# Reading a nanobody interface with an ArsC family regulator

The target is a bacterial ArsC family transcriptional regulator, possibly one domain of it, and the binder is a 125-residue nanobody (VHH).

Target sequence: MKLYHYPKCSTCKQAIKFLRERGADAQLINIVEQTPSAQELEQMLAIYNGNIKKLFNTSGIQYRELAIKDRLPALSTQQAIELLVNNGMLIKRPFLLLGGNSQVKGAVGFKPEEWSELLV

Starting nanobody: EVQLVESGGGLVQPGGSLRLSCAASGFTFIVNNLAWFRQAPGKEREGVSGIAIFFRITYYADSVKGRFTISSDNAKNTVYLQMNSLRPEDTAVYYCARIKNFVDGEVLESHVQYWGKGTLVTVSS

The predicted pose of the binder on its target:
């Protein structure tokens, strides 16, 4: 399983602790140094039923959020994915992927109840 | 194929101005980030300026703030670097680059994905 995180993010730190306490072995990836691939972003988008806005980090940066709200509808899904690949700080974190190629599970943002169910 | 083609370099007197251009092709311009780097003789390549095109956010090294301006023409898929009040220490090969992102507002070579070939700027009497 892969966890894309940002080291200074408190919810990411909580997510890492949650996984360790449950014996989950995750590859930890700094999302600013290495973004999820286009394929991994497409997998996560499918998990959220095509709701591309769910993949965007909207907290903490008002100017970026406002530009996204006004301009995101003008982008195709593929262009929005490319924007995320090129801007790791825009991606909602922590970003957890687990499972195989055909039945990928995952979540963005740490919610202990949801993550408990993903680990079953 | 990703291509970054710089132009506008040359010889200029101290206090003069030049405008560099970087014509980009082979990728979706508006969702990408472009930057200018420079390498003076015997020195390491350093970030000069960058632009997050979609957000219209610009970044500058402290040594060029107030003198250099980065901009884009999205219709022409081109990024410009307007260089004013040029000094001898600005003498370098200037490179256009496609960059993954800007960490804490910094233009970092470790994030470069593709380099242009460079254009020489010489500031001398």

Numbering is sequential along each chain, with no antibody scheme applied. All structures and effects described here are computed, and none has been confirmed by experiment.

The starting nanobody sits against a largely helical patch. In CDR1, V31 lies against target L75, Q79, E82 and L83, while N32 and N33 hydrogen-bond within the target's E82–N87 stretch. In CDR2, F54 and F55 cover leucines and the arginines R64 and R71 of the target. CDR3 reaches the target loop carrying V32 and E33.

Every mutation is in the nanobody, and each mutant is made from and compared with the template, the best design up to that point.

## Mutant 1: F55→L

What happens when this CDR2 phenylalanine becomes leucine?

Prediction: The mutation is strongly beneficial in the model and enters the template. F55 touches target R64, A67, L83 and L90, whereas leucine keeps only R64 and L90. Lost contacts alone cannot explain a gain, but a smaller, still hydrophobic side chain may let the loop settle more comfortably.

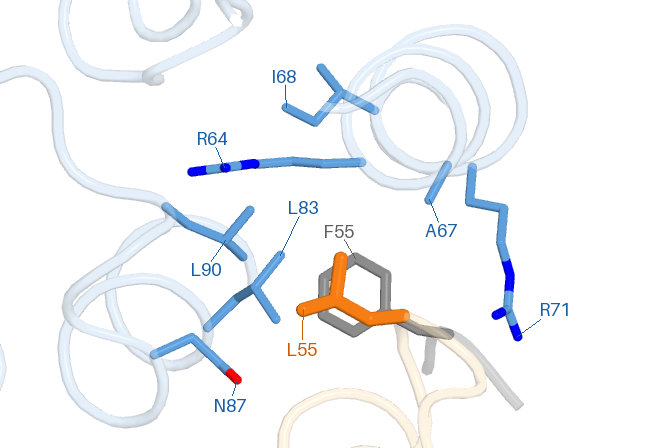
F55→L near target R64, A67, L83 and L90, with the old side chain gray, the new one orange and target residues blue. Here and below, any dashes link polar atoms that lie close in one sampled model; a bond that most other predictions lack is treated as absent in the text.

## Mutant 2: I57→V

How does shortening this CDR2 isoleucine by one carbon affect the design?

Prediction: The effect is predicted to be neutral, so I57 stays. Valine rests against target L66 in place of Y63, and binder R56 gains contact with target R71. One nonpolar contact seems to substitute for another.

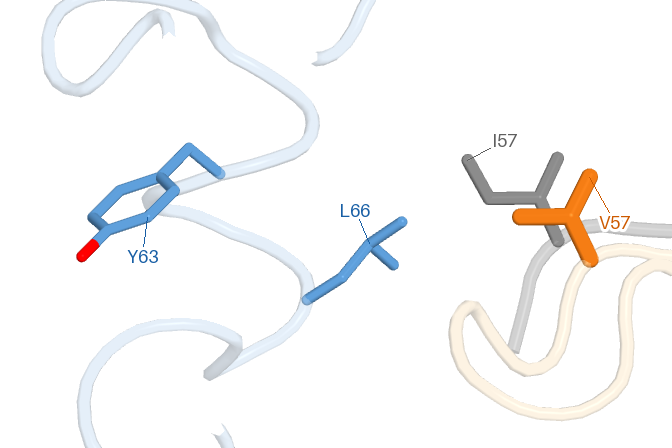
I57→V with target Y63 and L66.

## Mutant 3: T28→H

What does histidine do in place of this CDR1 threonine?

Prediction: Modelled binding is about the same, and the template is unchanged. Histidine keeps threonine's contact with target Q79 and adds a hydrogen bond to E82. Binder I57 and V103 lose touch with target Y63 and V32, respectively, which may offset the new bond.

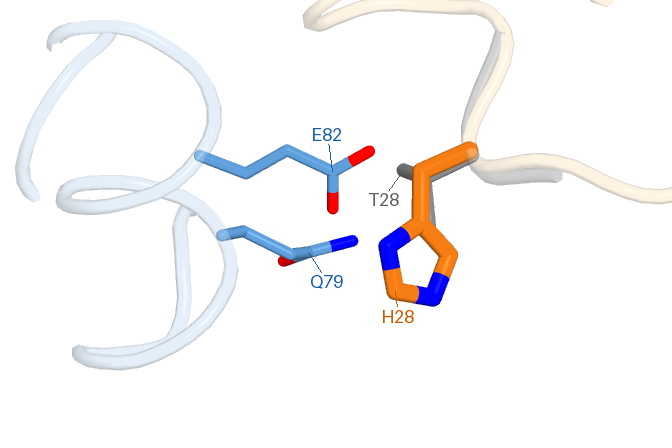
T28→H with target Q79 and E82.

## Mutant 4: Q113→R

How does a positive charge fare at this position late in CDR3?

Prediction: It is predicted to be neutral and is not kept. Glutamine and arginine both merely graze target N86. Binder R98 gains a salt bridge to target E82, but L55 and I57 lose contacts with target R64 and Y63.

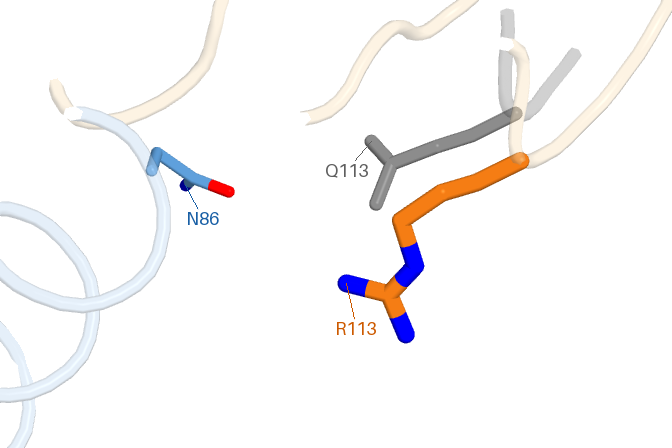
Q113→R with target N86.

## Mutant 5: I57→T

What follows from making position 57 small and polar?

Prediction: Little change in binding is expected, and I57 remains. Threonine gives up target Y63 and finds no lasting partner. The binder's contacts with target R64 and V32 also lapse. Isoleucine's packing here appears dispensable.

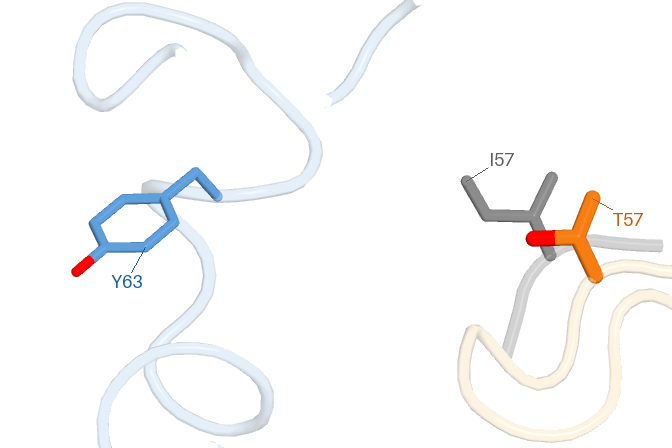
I57→T with target Y63.

## Mutant 6: L55→K

How does lysine compare with leucine at this CDR2 position?

Prediction: The mutant is predicted to bind worse, so L55 stays. Lysine keeps target L90, leaves R64, touches L66 and hydrogen-bonds to Q62 and N87. Those bonds may not repay the cost of bringing a charged group into a partly hydrophobic site near target arginines.

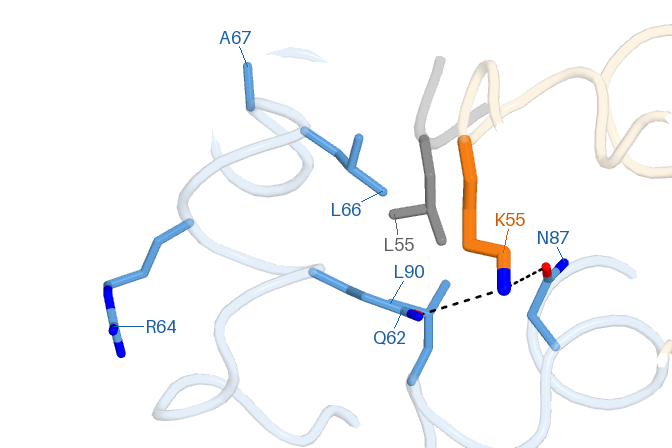
L55→K with target Q62, R64, L66, N87 and L90.

## Mutant 7: I53→T

What is the effect of threonine in place of isoleucine at CDR2 position 53?

Prediction: This mutation is predicted to be deleterious and is dropped. Isoleucine only brushes target R71, and threonine has no persistent partner. The accompanying losses at target R64 and V32 also occur in neutral I57→T, so contacts explain little. I53 may help support the loop's shape.

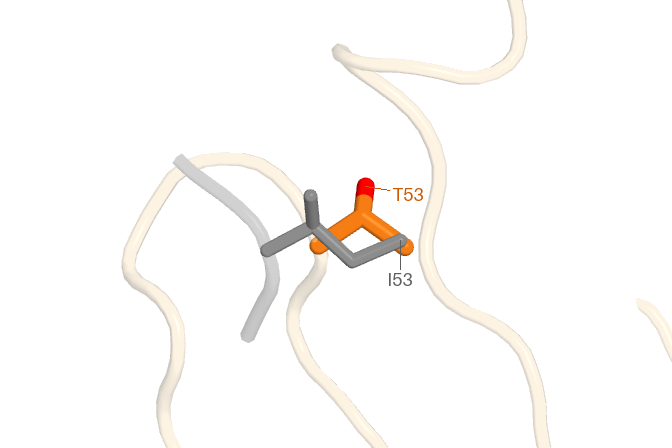
I53→T, with no target residue near enough to be drawn.

## Mutant 8: N33→R

What happens when this CDR1 asparagine becomes arginine?

Prediction: Weaker binding is predicted, and N33 is retained. Asparagine hydrogen-bonds to the backbone of target N86, while arginine bonds to N87. Binder N32 also loses its bond to target E82, although T28 gains one, and CDR2 contacts shift. The long side chain probably disturbs a network suited to short amides.

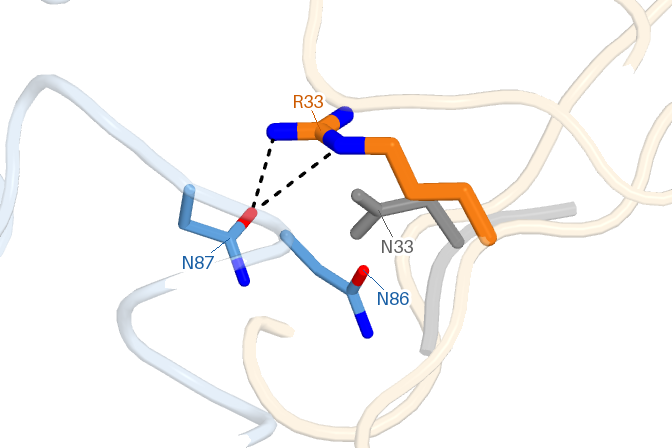
N33→R with target N86 and N87.

## Mutant 9: T28→D

How does the design respond to aspartate at CDR1 position 28?

Prediction: The mutant is predicted to bind better and becomes the template. Threonine's simple contact with target Q79 turns into a hydrogen bond, although the new negative charge lies near target E82. Binder R56 gains contact with target R71 as L55 leaves R64. Since histidine's bond to E82 brings no net gain, Q79 may be the more useful partner.

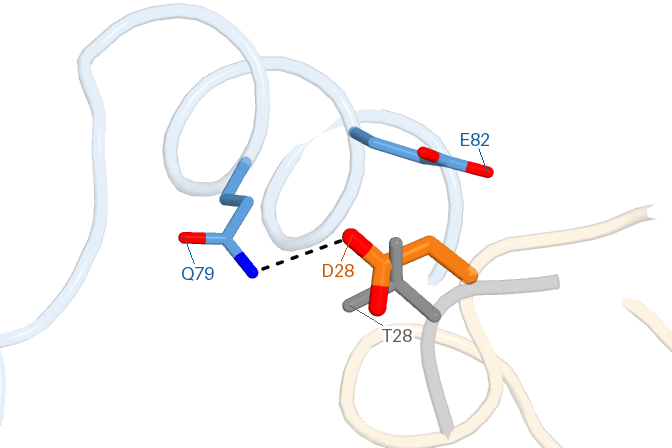
T28→D with target Q79 and E82.

## Mutant 10: I57→V

What does valine at position 57 do in the current template?

Prediction: It is again neutral in the model and is not adopted. Isoleucine now lies against target Q62 and L66, and valine keeps only L66. The Q62 contact seems to contribute little.

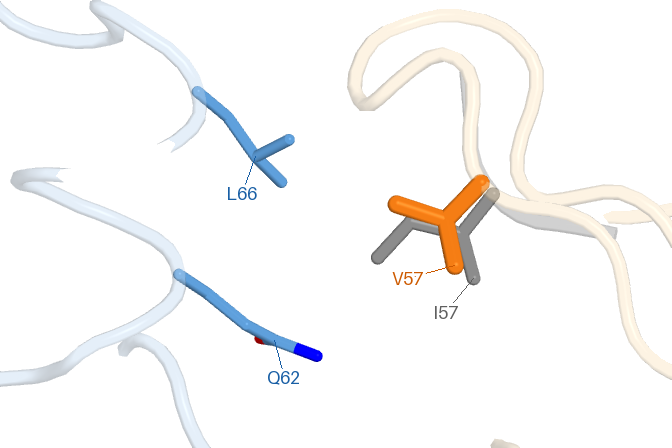
I57→V with target Q62 and L66.

## Mutant 11: I57→L

Does the branching of this side chain matter?

Prediction: No appreciable change is predicted, so I57 stays. Leucine meets the same target residues, Q62 and L66, suggesting that this spot accepts either shape.

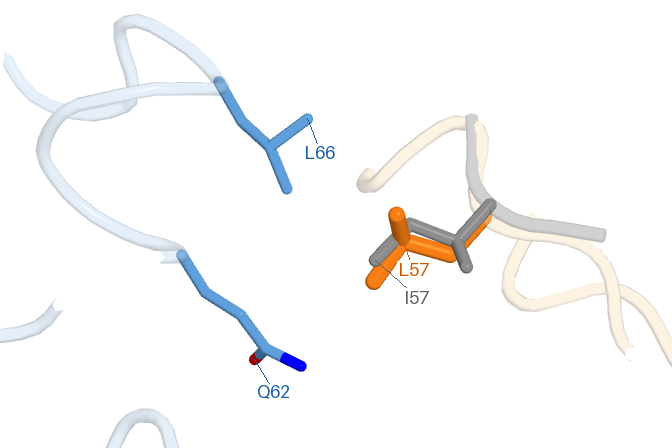
I57→L with target Q62 and L66.

## Mutant 12: K100→R

How does exchanging one basic residue for another in CDR3 turn out?

Prediction: The exchange is predicted to be neutral, and K100 remains. Lysine skims target N86 in this template, and arginine skims V85, N86 and N87. The charge is conserved and neither engages firmly, which plausibly accounts for the tie.

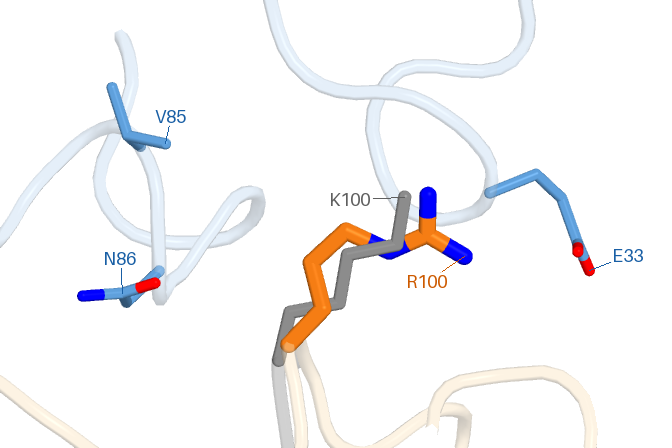
K100→R with target E33, V85 and N86.

## Mutant 13: A52→I

What does a larger hydrophobic residue do at this CDR2 position?

Prediction: The mutation is predicted to be beneficial and is carried forward. Alanine hardly reaches target N87, whereas isoleucine sits against it. Binder N33 also gains a hydrogen bond to N87, and L55 and K100 gain contacts with target A67 and T35, respectively. The added bulk probably fills a gap and steadies the surrounding interface.

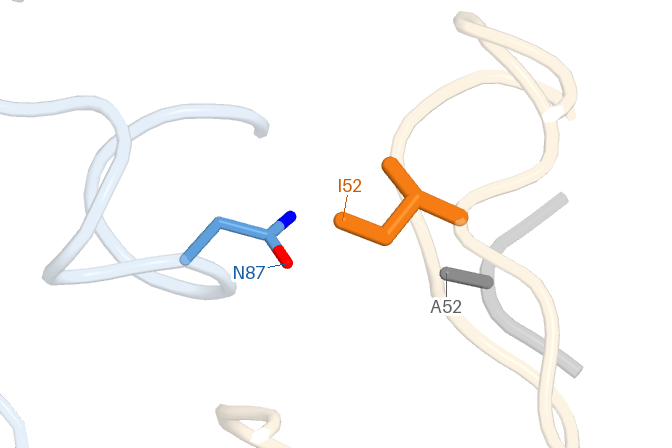
A52→I with target N87.

## Mutant 14: V31→F

How does an aromatic ring compare with this CDR1 valine?

Prediction: Modelled binding is worse, so V31 stays. Phenylalanine keeps target L75, Q79 and E82 and the backbone hydrogen bond to N86, but loses L83. Binder D28 also loses its bond to target Q79, and I57 leaves target R64. The ring is likely too large for the niche that valine occupies.

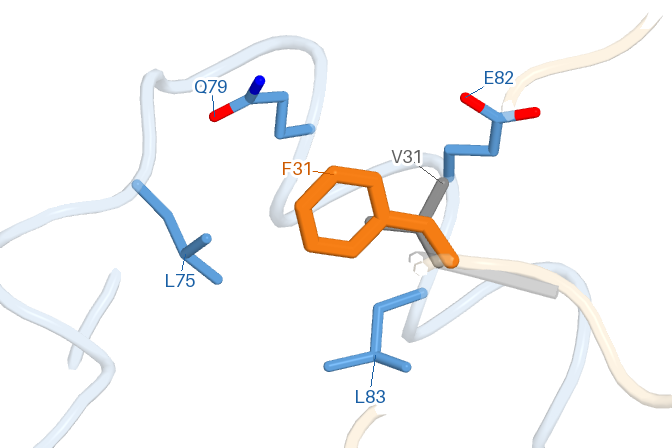
V31→F with target L75, Q79, E82 and L83.

## Mutant 15: L55→W

What is the result of placing tryptophan at position 55?

Prediction: It is predicted to be deleterious, and the template keeps L55. Leucine now nestles against target A67, I68 and L90, with a backbone hydrogen bond to R71. Tryptophan adds target F56 and L83 but loses that bond, and binder R56 no longer sits near the like charge of R71. As with phenylalanine, wider contact may come at the price of a poorer loop fit.

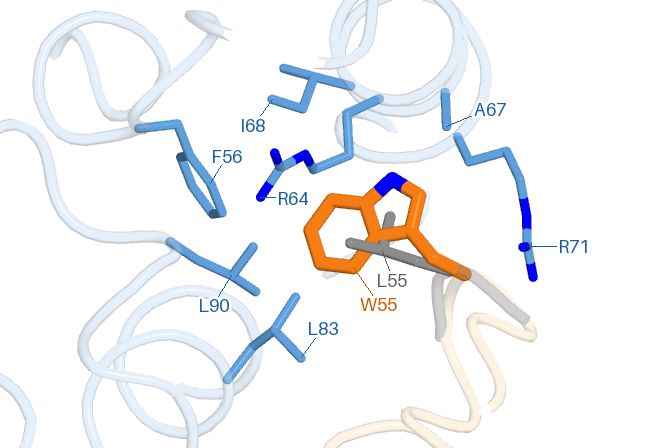
L55→W with target F56, A67, I68, R71, L83 and L90.

## Mutant 16: I57→V

With I52 present, how does valine at position 57 fare?

Prediction: The computed effect is once more neutral, leaving I57 in place. Isoleucine here touches target Y63 and R64, and valine only Y63. The partners of this position vary between templates, consistent with a loosely held edge.

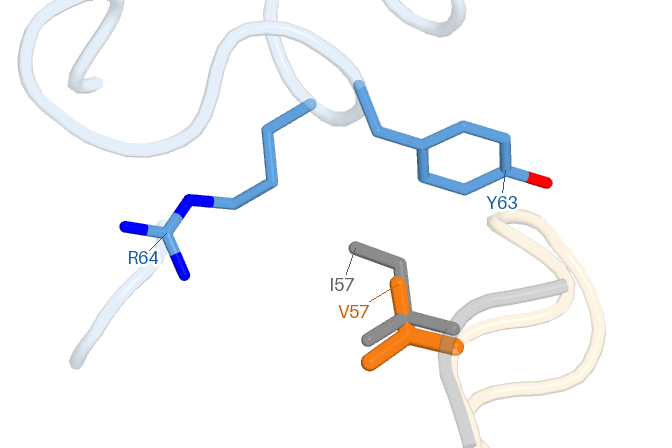
I57→V with target Y63 and R64.

## Mutant 17: L108→P

What does proline do at this point in CDR3?

Prediction: The mutant is expected to bind about as well as the template and is not kept. Neither side chain has a lasting contact with the target, and the loop apparently accommodates proline's restricted backbone.

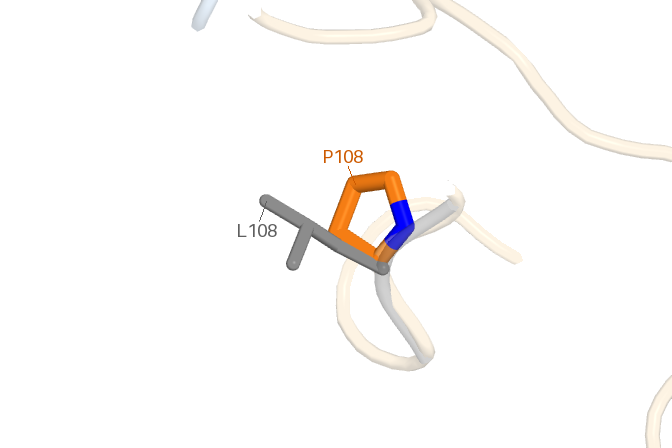
L108→P, with no target residue within drawing range.

## Mutant 18: H111→R

What changes when this CDR3 histidine becomes arginine?

Prediction: The outcome is predicted to be neutral, so H111 stays. Histidine hydrogen-bonds to target E33, while arginine lies along that residue and bonds to its backbone without forming a salt bridge. Binder N101 gains contact with target N87, but the overall exchange appears even.

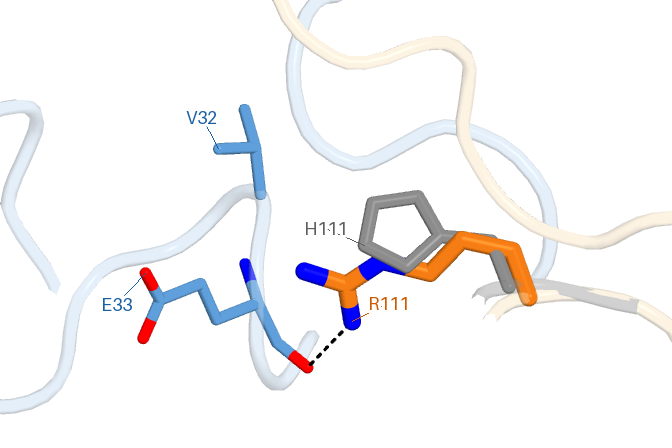
H111→R with target V32 and E33.

## The final design

The best design carries T28→D/A52→I/F55→L. It is predicted to bind far better than the starting nanobody, and its interface is modelled with confidence.

Final sequence: EVQLVESGGGLVQPGGSLRLSCAASGFDFIVNNLAWFRQAPGKEREGVSGIIIFLRITYYADSVKGRFTISSDNAKNTVYLQMNSLRPEDTAVYYCARIKNFVDGEVLESHVQYWGKGTLVTVSS

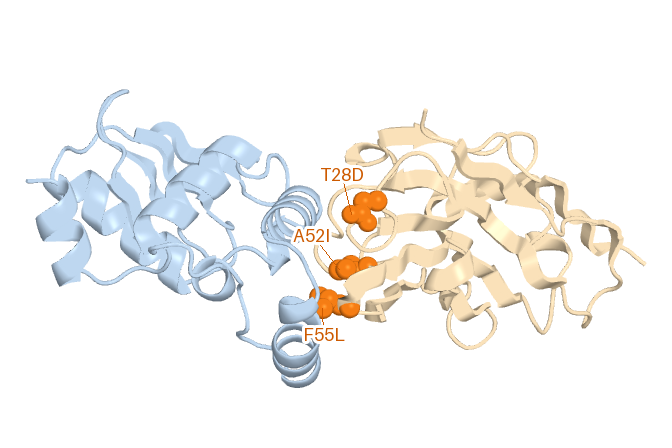
The whole final complex, with the target pale blue, the binder pale orange and side chains that differ from the start as orange spheres.

## What this target wants

The predictions favor closely fitted hydrophobic side chains against the target's helices. Binder position 55 does best with leucine, facing target A67, I68 and L90, and position 31 with a compact valine beside L75 and L83. F54, never varied, covers target R71, L72, L75 and L83. Isoleucine is preferred to alanine at 52, against target N87, and to threonine at 53.

Short polar residues suit the adjoining surface: binder D28 bonds to target Q79, N32 to E82 and N86, and N33 to N86 and N87. CDR3 extends the interface through K100, N101, V103 and H111 around target V32, E33 and T35, and through D104 to target Y6 and K8. Positions 57, 100, 108, 111 and 113 tolerate the substitutions tried, without predicted gain.

The models argue against aromatic bulk at 31 or 55, lysine at 55, arginine at 33 and threonine at 53. On this target, they favor a side chain that fits and preserves neighboring hydrogen bonds over one that simply touches more residues.